# Shaping a minibinder for biotin carboxyl carrier protein

Our target is the biotin carboxyl carrier protein of acetyl-CoA carboxylase, from Bacillota.

Target sequence: MDTKEILEIMDLFAERRLTKLTVKEGEFFLKLEKQAPVVSSGTRSDLSQEFLGSEDVNELKPNGQANEVLPEEEEGFLVKSPLVGIYYEAPSPESDPFVAVGDRVKKGQTLCIIEAMKMINEIKAPVAGVVQKIHFKNQDLVQYDDAIMEIKEDV

Starting binder: SHNRTMAELEESYLAMNKELFAFFKMRLREFIKEQGRPGKSARDFFLRVEDEFLRLNKAEYDELLREMDEVRRAAQ

Computed backbone of the complex, before any changes:
Amino acid sequence: MDTKEILEIMDLFAERRLTKLTVKEGEFFLKLEKQAPVVSSGTRSDLSQEFLGSEDVNELKPNGQANEVLPEEEEGFLVKSPLVGIYYEAPSPESDPFVAVGDRVKKGQTLCIIEAMKMINEIKAPVAGVVQKIHFKNQDLVQYDDAIMEIKEDV
Amino acid sequence: SHNRTMAELEESYLAMNKELFAFFKMRLREFIKEQGRPGKSARDFFLRVEDEFLRLNKAEYDELLREMDEVRRAAQ
């Protein structure tokens, strides 16, 4: 998904007064969320309309099926960004990436860096496990609370 | 209270980064309304906004960096 599409989704999210919006399309995952302090008016109930631009009408089922088949059943631990900045997969352009999909990681192992406000921030594995997915490419903008990676936690 | 820990300084850094993120979203929204789109990638637009944010908050951010450096040296 390119930058123009992302910006349009952000505007729609604000115009429709949504508090949460999740878009998943193939490998692309976009989640937008507002906190009450940043909302200029209204509460969560005033902004509790969901907009799903590409979803099918039949995805909303009655309670008869007990909340089955949701993306929330991804069993990986989501490594989220604590800040907005630029994602880098490696310590330098000439270095190998810190990790790749399928790599085993230990708690505290560096997964990537995020450069923000002229500082380098190492993002470390919060749990030991295997890297299941990496959601960003080198030099992408990462926003606060974006899911950077999924780790299948060791039991 | 005069000597902040590295954890307190990192919390201040993250708080300022959240202010940058709010600033970025505001500038992005204004830019789209005036010109329709940023003309470049979100990365490039963010970097320009970040530079502006740091210039507007130069004194506060320079002091934060100095304090972090002092704590790092003291821990070495």

Every structure and binding effect here is computed rather than measured, and may be mistaken.

## Around the target's Val84 and Met117

We begin with N17W, in the binder's first helix. This mutant should bind far less avidly than the start, which remains our working design. Asn17 rests against the target's Leu83 and Met117 and hydrogen-bonds to its Val84 backbone. With tryptophan, no reliable pose emerges. Plausibly, the large ring can neither fit the space nor replace the amide's bond.

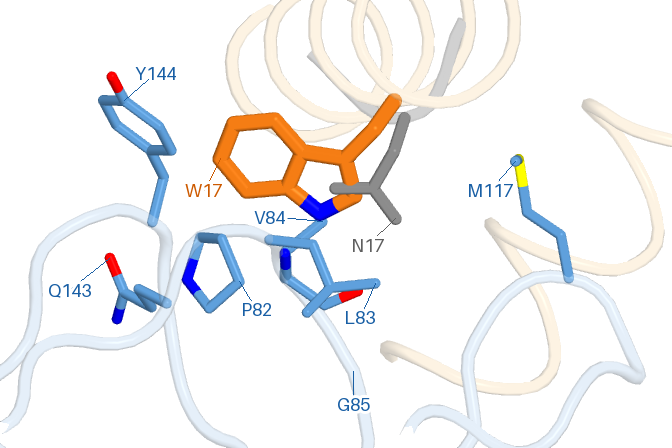
N17W laid onto the earlier pose, with the old side chain gray, the new one orange, and target residues including Leu83, Val84 and Met117 blue. Here and below, any dashes link polar atoms that lie close in one sampled model; only those that persist from model to model count as bonds in the text.

Next we pair M16W in the first helix with R43W in the second. The predicted verdict is a loss. Position 16 still touches the target's Met117. Trp43 still meets the target's Ile86 and Gln139, but lacks arginine's hydrogen bond to the Gln139 backbone. That may be the cost, though the pose shifts, other contacts change, and neither mutation is tested alone.

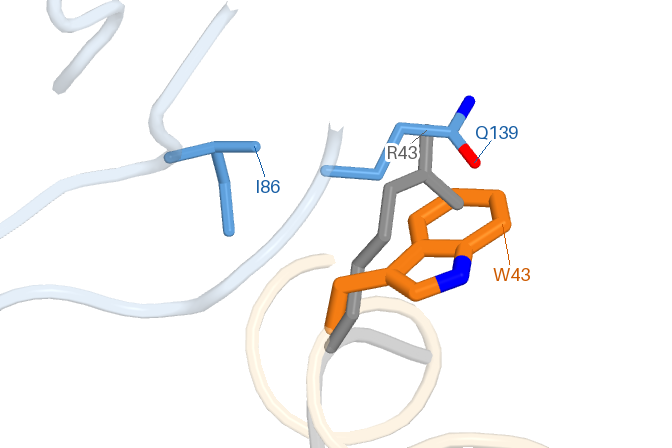
R43W beside the target's Ile86 and Gln139.

Binding with L54R is predicted to worsen. Leu54, in the second helix, lies against the target's Met117 and Lys118, and the arginine variant cannot be placed with confidence. A positive charge next to that lysine probably suits the site less than a compact hydrocarbon does.

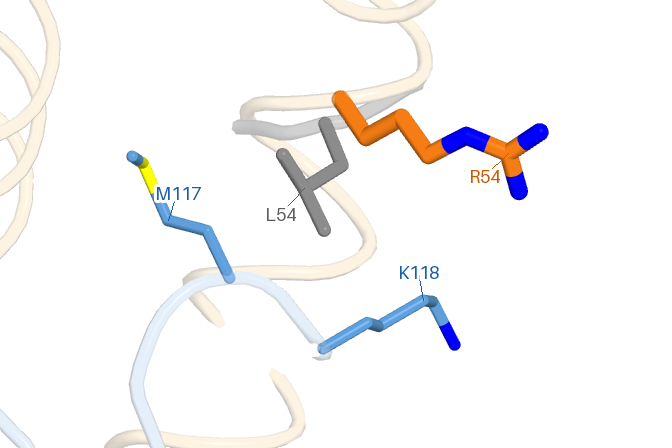
L54R on the earlier pose, near the target's Met117 and Lys118.

The candidate with N17M and R29I should bind less avidly than the working design. Methionine cannot reproduce Asn17's hydrogen bond to the target's Val84, while Arg29, farther along the first helix, has no steady target contact to lose. We get no dependable pose, and this pair alone cannot tell us which mutation matters.

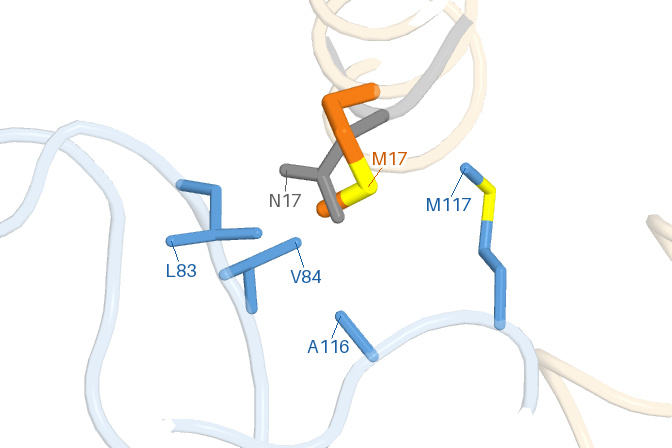
N17M from the double mutant, near the target's Leu83, Val84 and Met117.

For E50L, the computed verdict is a loss. Glu50 reaches from the second helix to touch the target's Met117 and hydrogen-bond to its backbone. Leucine has no side-chain oxygen to accept that bond, which may explain why its complex is uncertain.

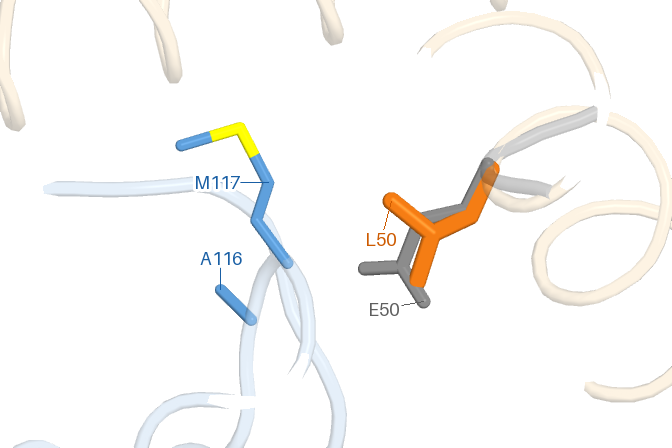
E50L on the earlier pose, beside the target's Ala116 and Met117.

Binding with N17M alone is expected to worsen. Again there is no trustworthy pose, so this mutation is harmful even without R29I. Although the target's Leu83 and Met117 offer greasy surroundings, the site seems to prefer a short amide that can bond to the backbone.

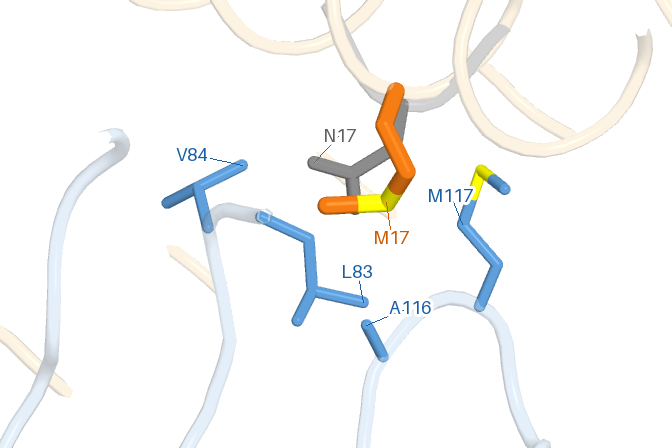
N17M alone, among the target's Leu83, Val84, Ala116 and Met117.

The mutant combining L28V and E50F should bind far less avidly than the working design. Leu28, in the first helix, makes no lasting target contact. Phenylalanine at 50, like leucine, cannot bond to the target's Met117 backbone, and it adds bulk. That is a reasonable suspect, but we have no reliable pose and cannot exclude L28V.

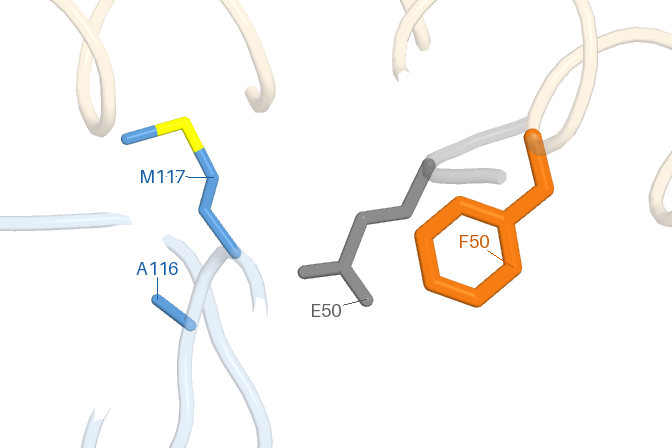
E50F on the earlier pose, beside the target's Ala116 and Met117.

## The Tyr144 patch and the flanks of Met117 on the target

Now take F21Q, in the first helix. The predicted verdict is a large gain. Phe21 lies against the target's Val84, Gln143 and Tyr144. In a shifted pose, glutamine keeps the Val84 contact and hydrogen-bonds to Gln143 and the Tyr144 backbone. The likely lesson is that this patch offers polar partners that a phenyl ring leaves unused. We carry F21Q forward in the working design.

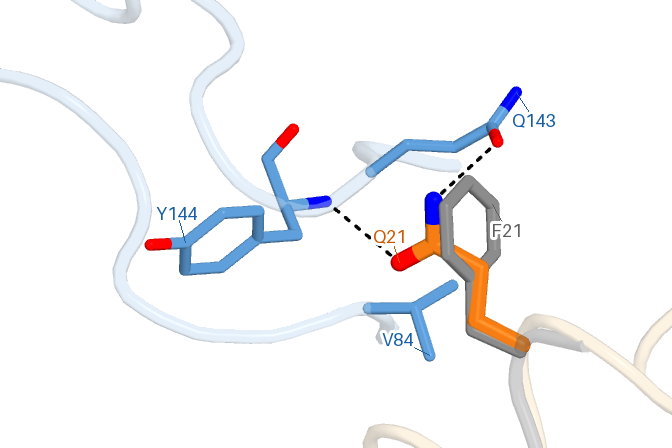
F21Q with the target's Val84, Gln143 and Tyr144.

Binding with M16I and L54Y is predicted to worsen. Ile16 only grazes the target's Met117, where methionine makes fuller contact, and Tyr54 keeps Met117 but loses the target's Lys118. As the pose shifts, the binder's Phe53 gains contact with Met117, while its Tyr13 loses that contact and its Leu14 leaves the target's Leu83. Either new shape could be disturbing the fit.

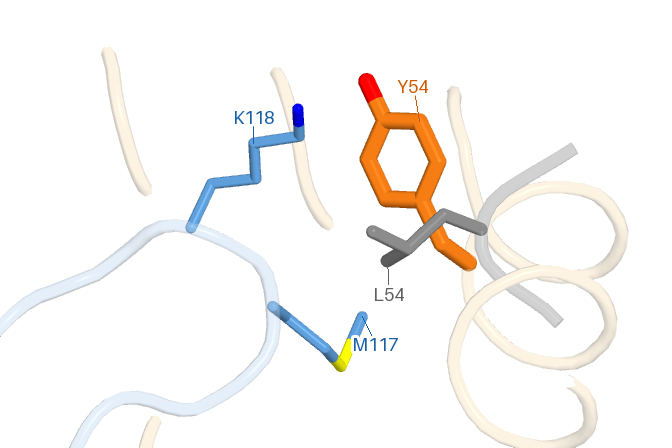
L54Y beside the target's Met117 and Lys118.

The candidate with K18L and F24Y, both in the first helix, should bind more avidly than the working design. Lys18 has no steady contact at this stage, whereas leucine settles against the target's Tyr144 as the pose adjusts. Tyr24 keeps phenylalanine's contact with the target's Leu141. Hydrocarbon against an aromatic ring is an attractive explanation, but the gain belongs to the pair, and we keep both.

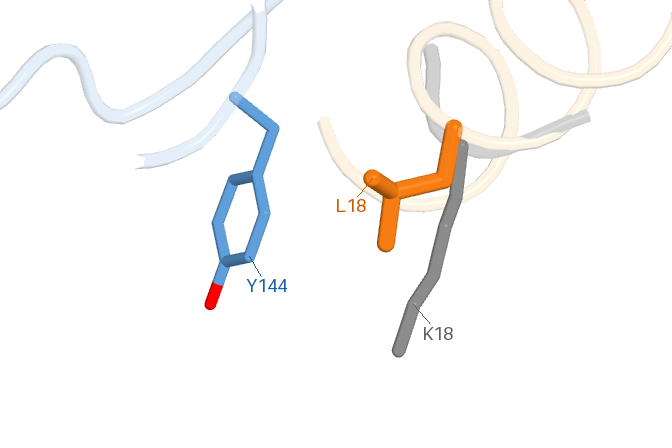
K18L beside the target's Tyr144.

For Q21H with A42E, the computed verdict is roughly neutral. His21 touches the target's Val84 and Tyr144 and hydrogen-bonds to its Gln143, in place of glutamine's bond to the Tyr144 backbone. In the second helix, Glu42 only brushes the target's Leu141, as alanine does, along with Gln143. One polar arrangement may be standing in for another. The working design stays as it is.

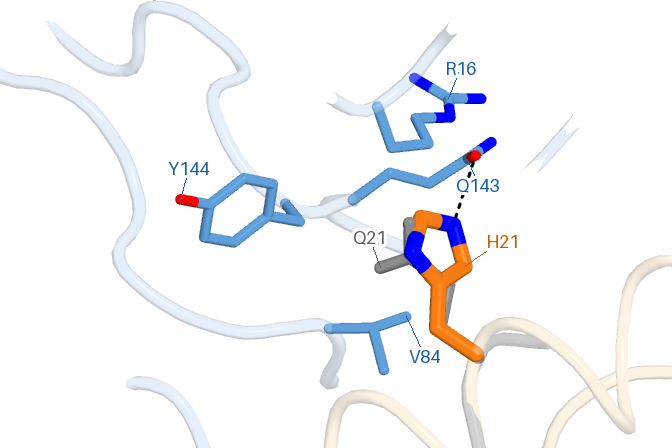
Q21H with target residues including Val84, Gln143 and Tyr144.

## The target's Ala116 to Asn121 stretch and the helices facing it

Binding with Y13E and R43V is expected to worsen sharply. Tyr13, in the first helix, lies across the target's Leu83, Met117, Met119 and Asn121, hydrogen-bonding to Asn121 and the Ala116 backbone. Glutamate holds none of these steadily. Val43 keeps the target's Ile86 but loses Gln139, and the binder adopts a different pose. Losing tyrosine's ring and hydroxyl probably matters, though we cannot separate the mutations.

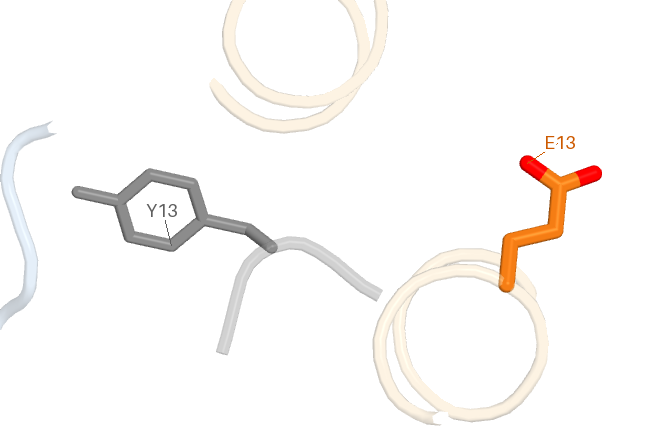
Y13E, with the old binder laid onto the new pose.

The mutant with E50G and L54I should bind far less avidly than the working design. Glycine removes the side chain that bonds to the target's Met117 backbone, and it tends to loosen helices. Isoleucine changes the branching where Leu54 meets the target's Met117 and Lys118. Either could contribute, and no convincing pose is available to inspect.

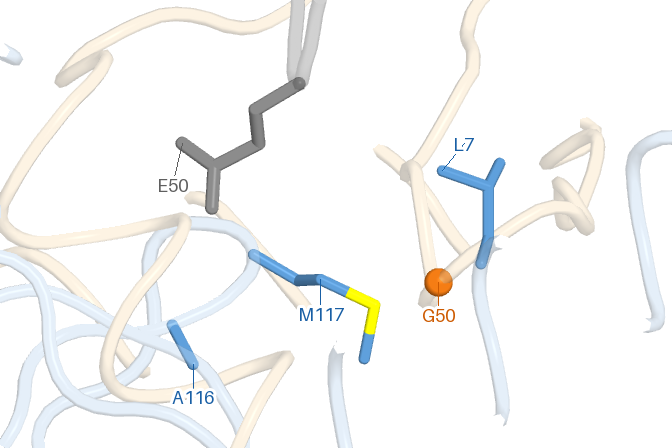
E50G on the earlier pose, with target residues including Ala116 and Met117.

Next come R29Y and F53Q. The predicted verdict is a large loss. Arg29 has no stable target contact, Phe53 in the second helix only skims the target's Met117, and the variant has no reliable placement. The contacts do not explain this result, although an effect on the binder's own fold is conceivable.

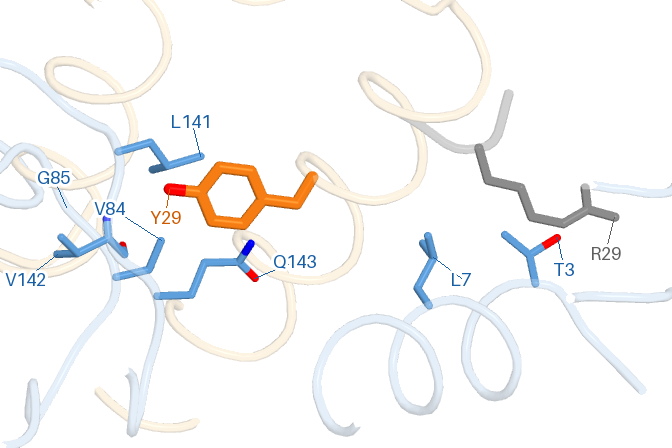
R29Y on the earlier pose, with target residues including Val84, Leu141 and Gln143.

Binding with N17A and F53I is predicted to worsen greatly. In a shifted pose, Ala17 retains only the target's Leu83, giving up Val84, Met117 and the backbone hydrogen bond. Ile53 loses phenylalanine's faint touch on Met117. This fits a preference for asparagine at 17, but position 53 also changes in the previous candidate and may share responsibility.

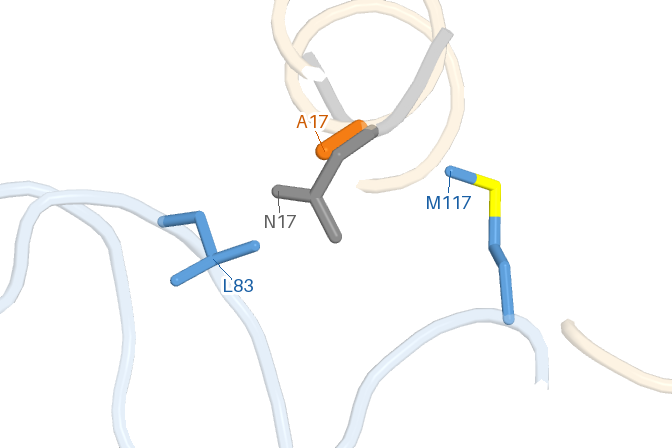
N17A near the target's Leu83 and Met117.

The candidate with M16W and G39P should bind more avidly than the working design. Trp16 lies on the target's Met117, as methionine does, and position 39, in the binder's loop, has no steady target contact before or after. The pose shifts, bringing the binder's Leu65 onto the target's Lys118 and taking its Arg43 off the target's Ile86.

Tryptophan may cover Met117 more fully, or proline may stiffen the loop. Remember that M16W loses when paired with R43W in the starting design, so we cannot credit tryptophan alone. We keep both mutations.

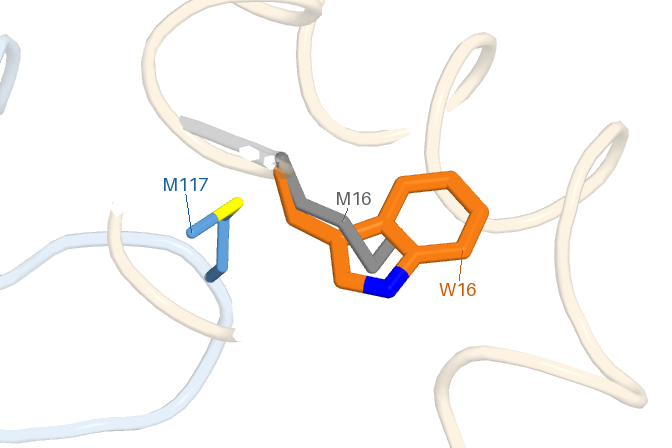
M16W beside the target's Met117.

## The whole interface

The best design overall carries M16W, K18L, F21Q, F24Y and G39P. It is predicted to bind far better than the start, and its interface is modelled with confidence.

Final binder: SHNRTMAELEESYLAWNLELQAFYKMRLREFIKEQGRPPKSARDFFLRVEDEFLRLNKAEYDELLREMDEVRRAAQ

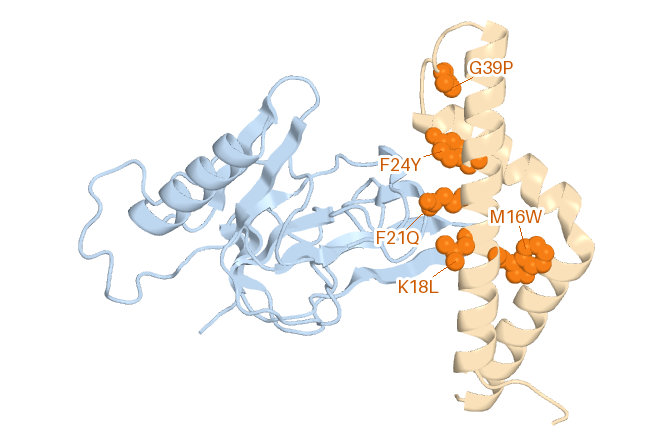
The final complex, with the target pale blue, the binder pale orange, and side chains that differ from the start as orange spheres.

So what does this target want? The predictions favor polar side chains that reach its exposed backbone. On the binder, Tyr13 bonds to the target's Ala116, Asn17 to Val84, Gln21 to Tyr144, and Glu50 and Tyr61 to Met117. Histidine also looks acceptable at 21, at least alongside A42E.

Around those bonds, they favor nonpolar and aromatic packing. The binder's Trp16, Leu20 and Leu54 surround the target's Met117, and its Leu65 and Met68 cover Met119. Its Phe46 spans the target's Val84 to Ile86 and Leu141, supported by binder residues Leu47 and Tyr24. Several of these positions are never varied, so their roles rest on the modelled structure. The binder's Leu18 and Pro39 arrive in favorable pairs, but neither holds a steady contact in the final complex.

The predictions argue against bulky or greasy replacements for the binder's Asn17, nonpolar ones for Glu50, and arginine at 54. Paired mutations also suggest caution in replacing its Tyr13, Arg43 or Phe53. Above all, they favor keeping a hydrogen-bonding side chain wherever the target's backbone offers a partner, even when the surroundings look hydrophobic.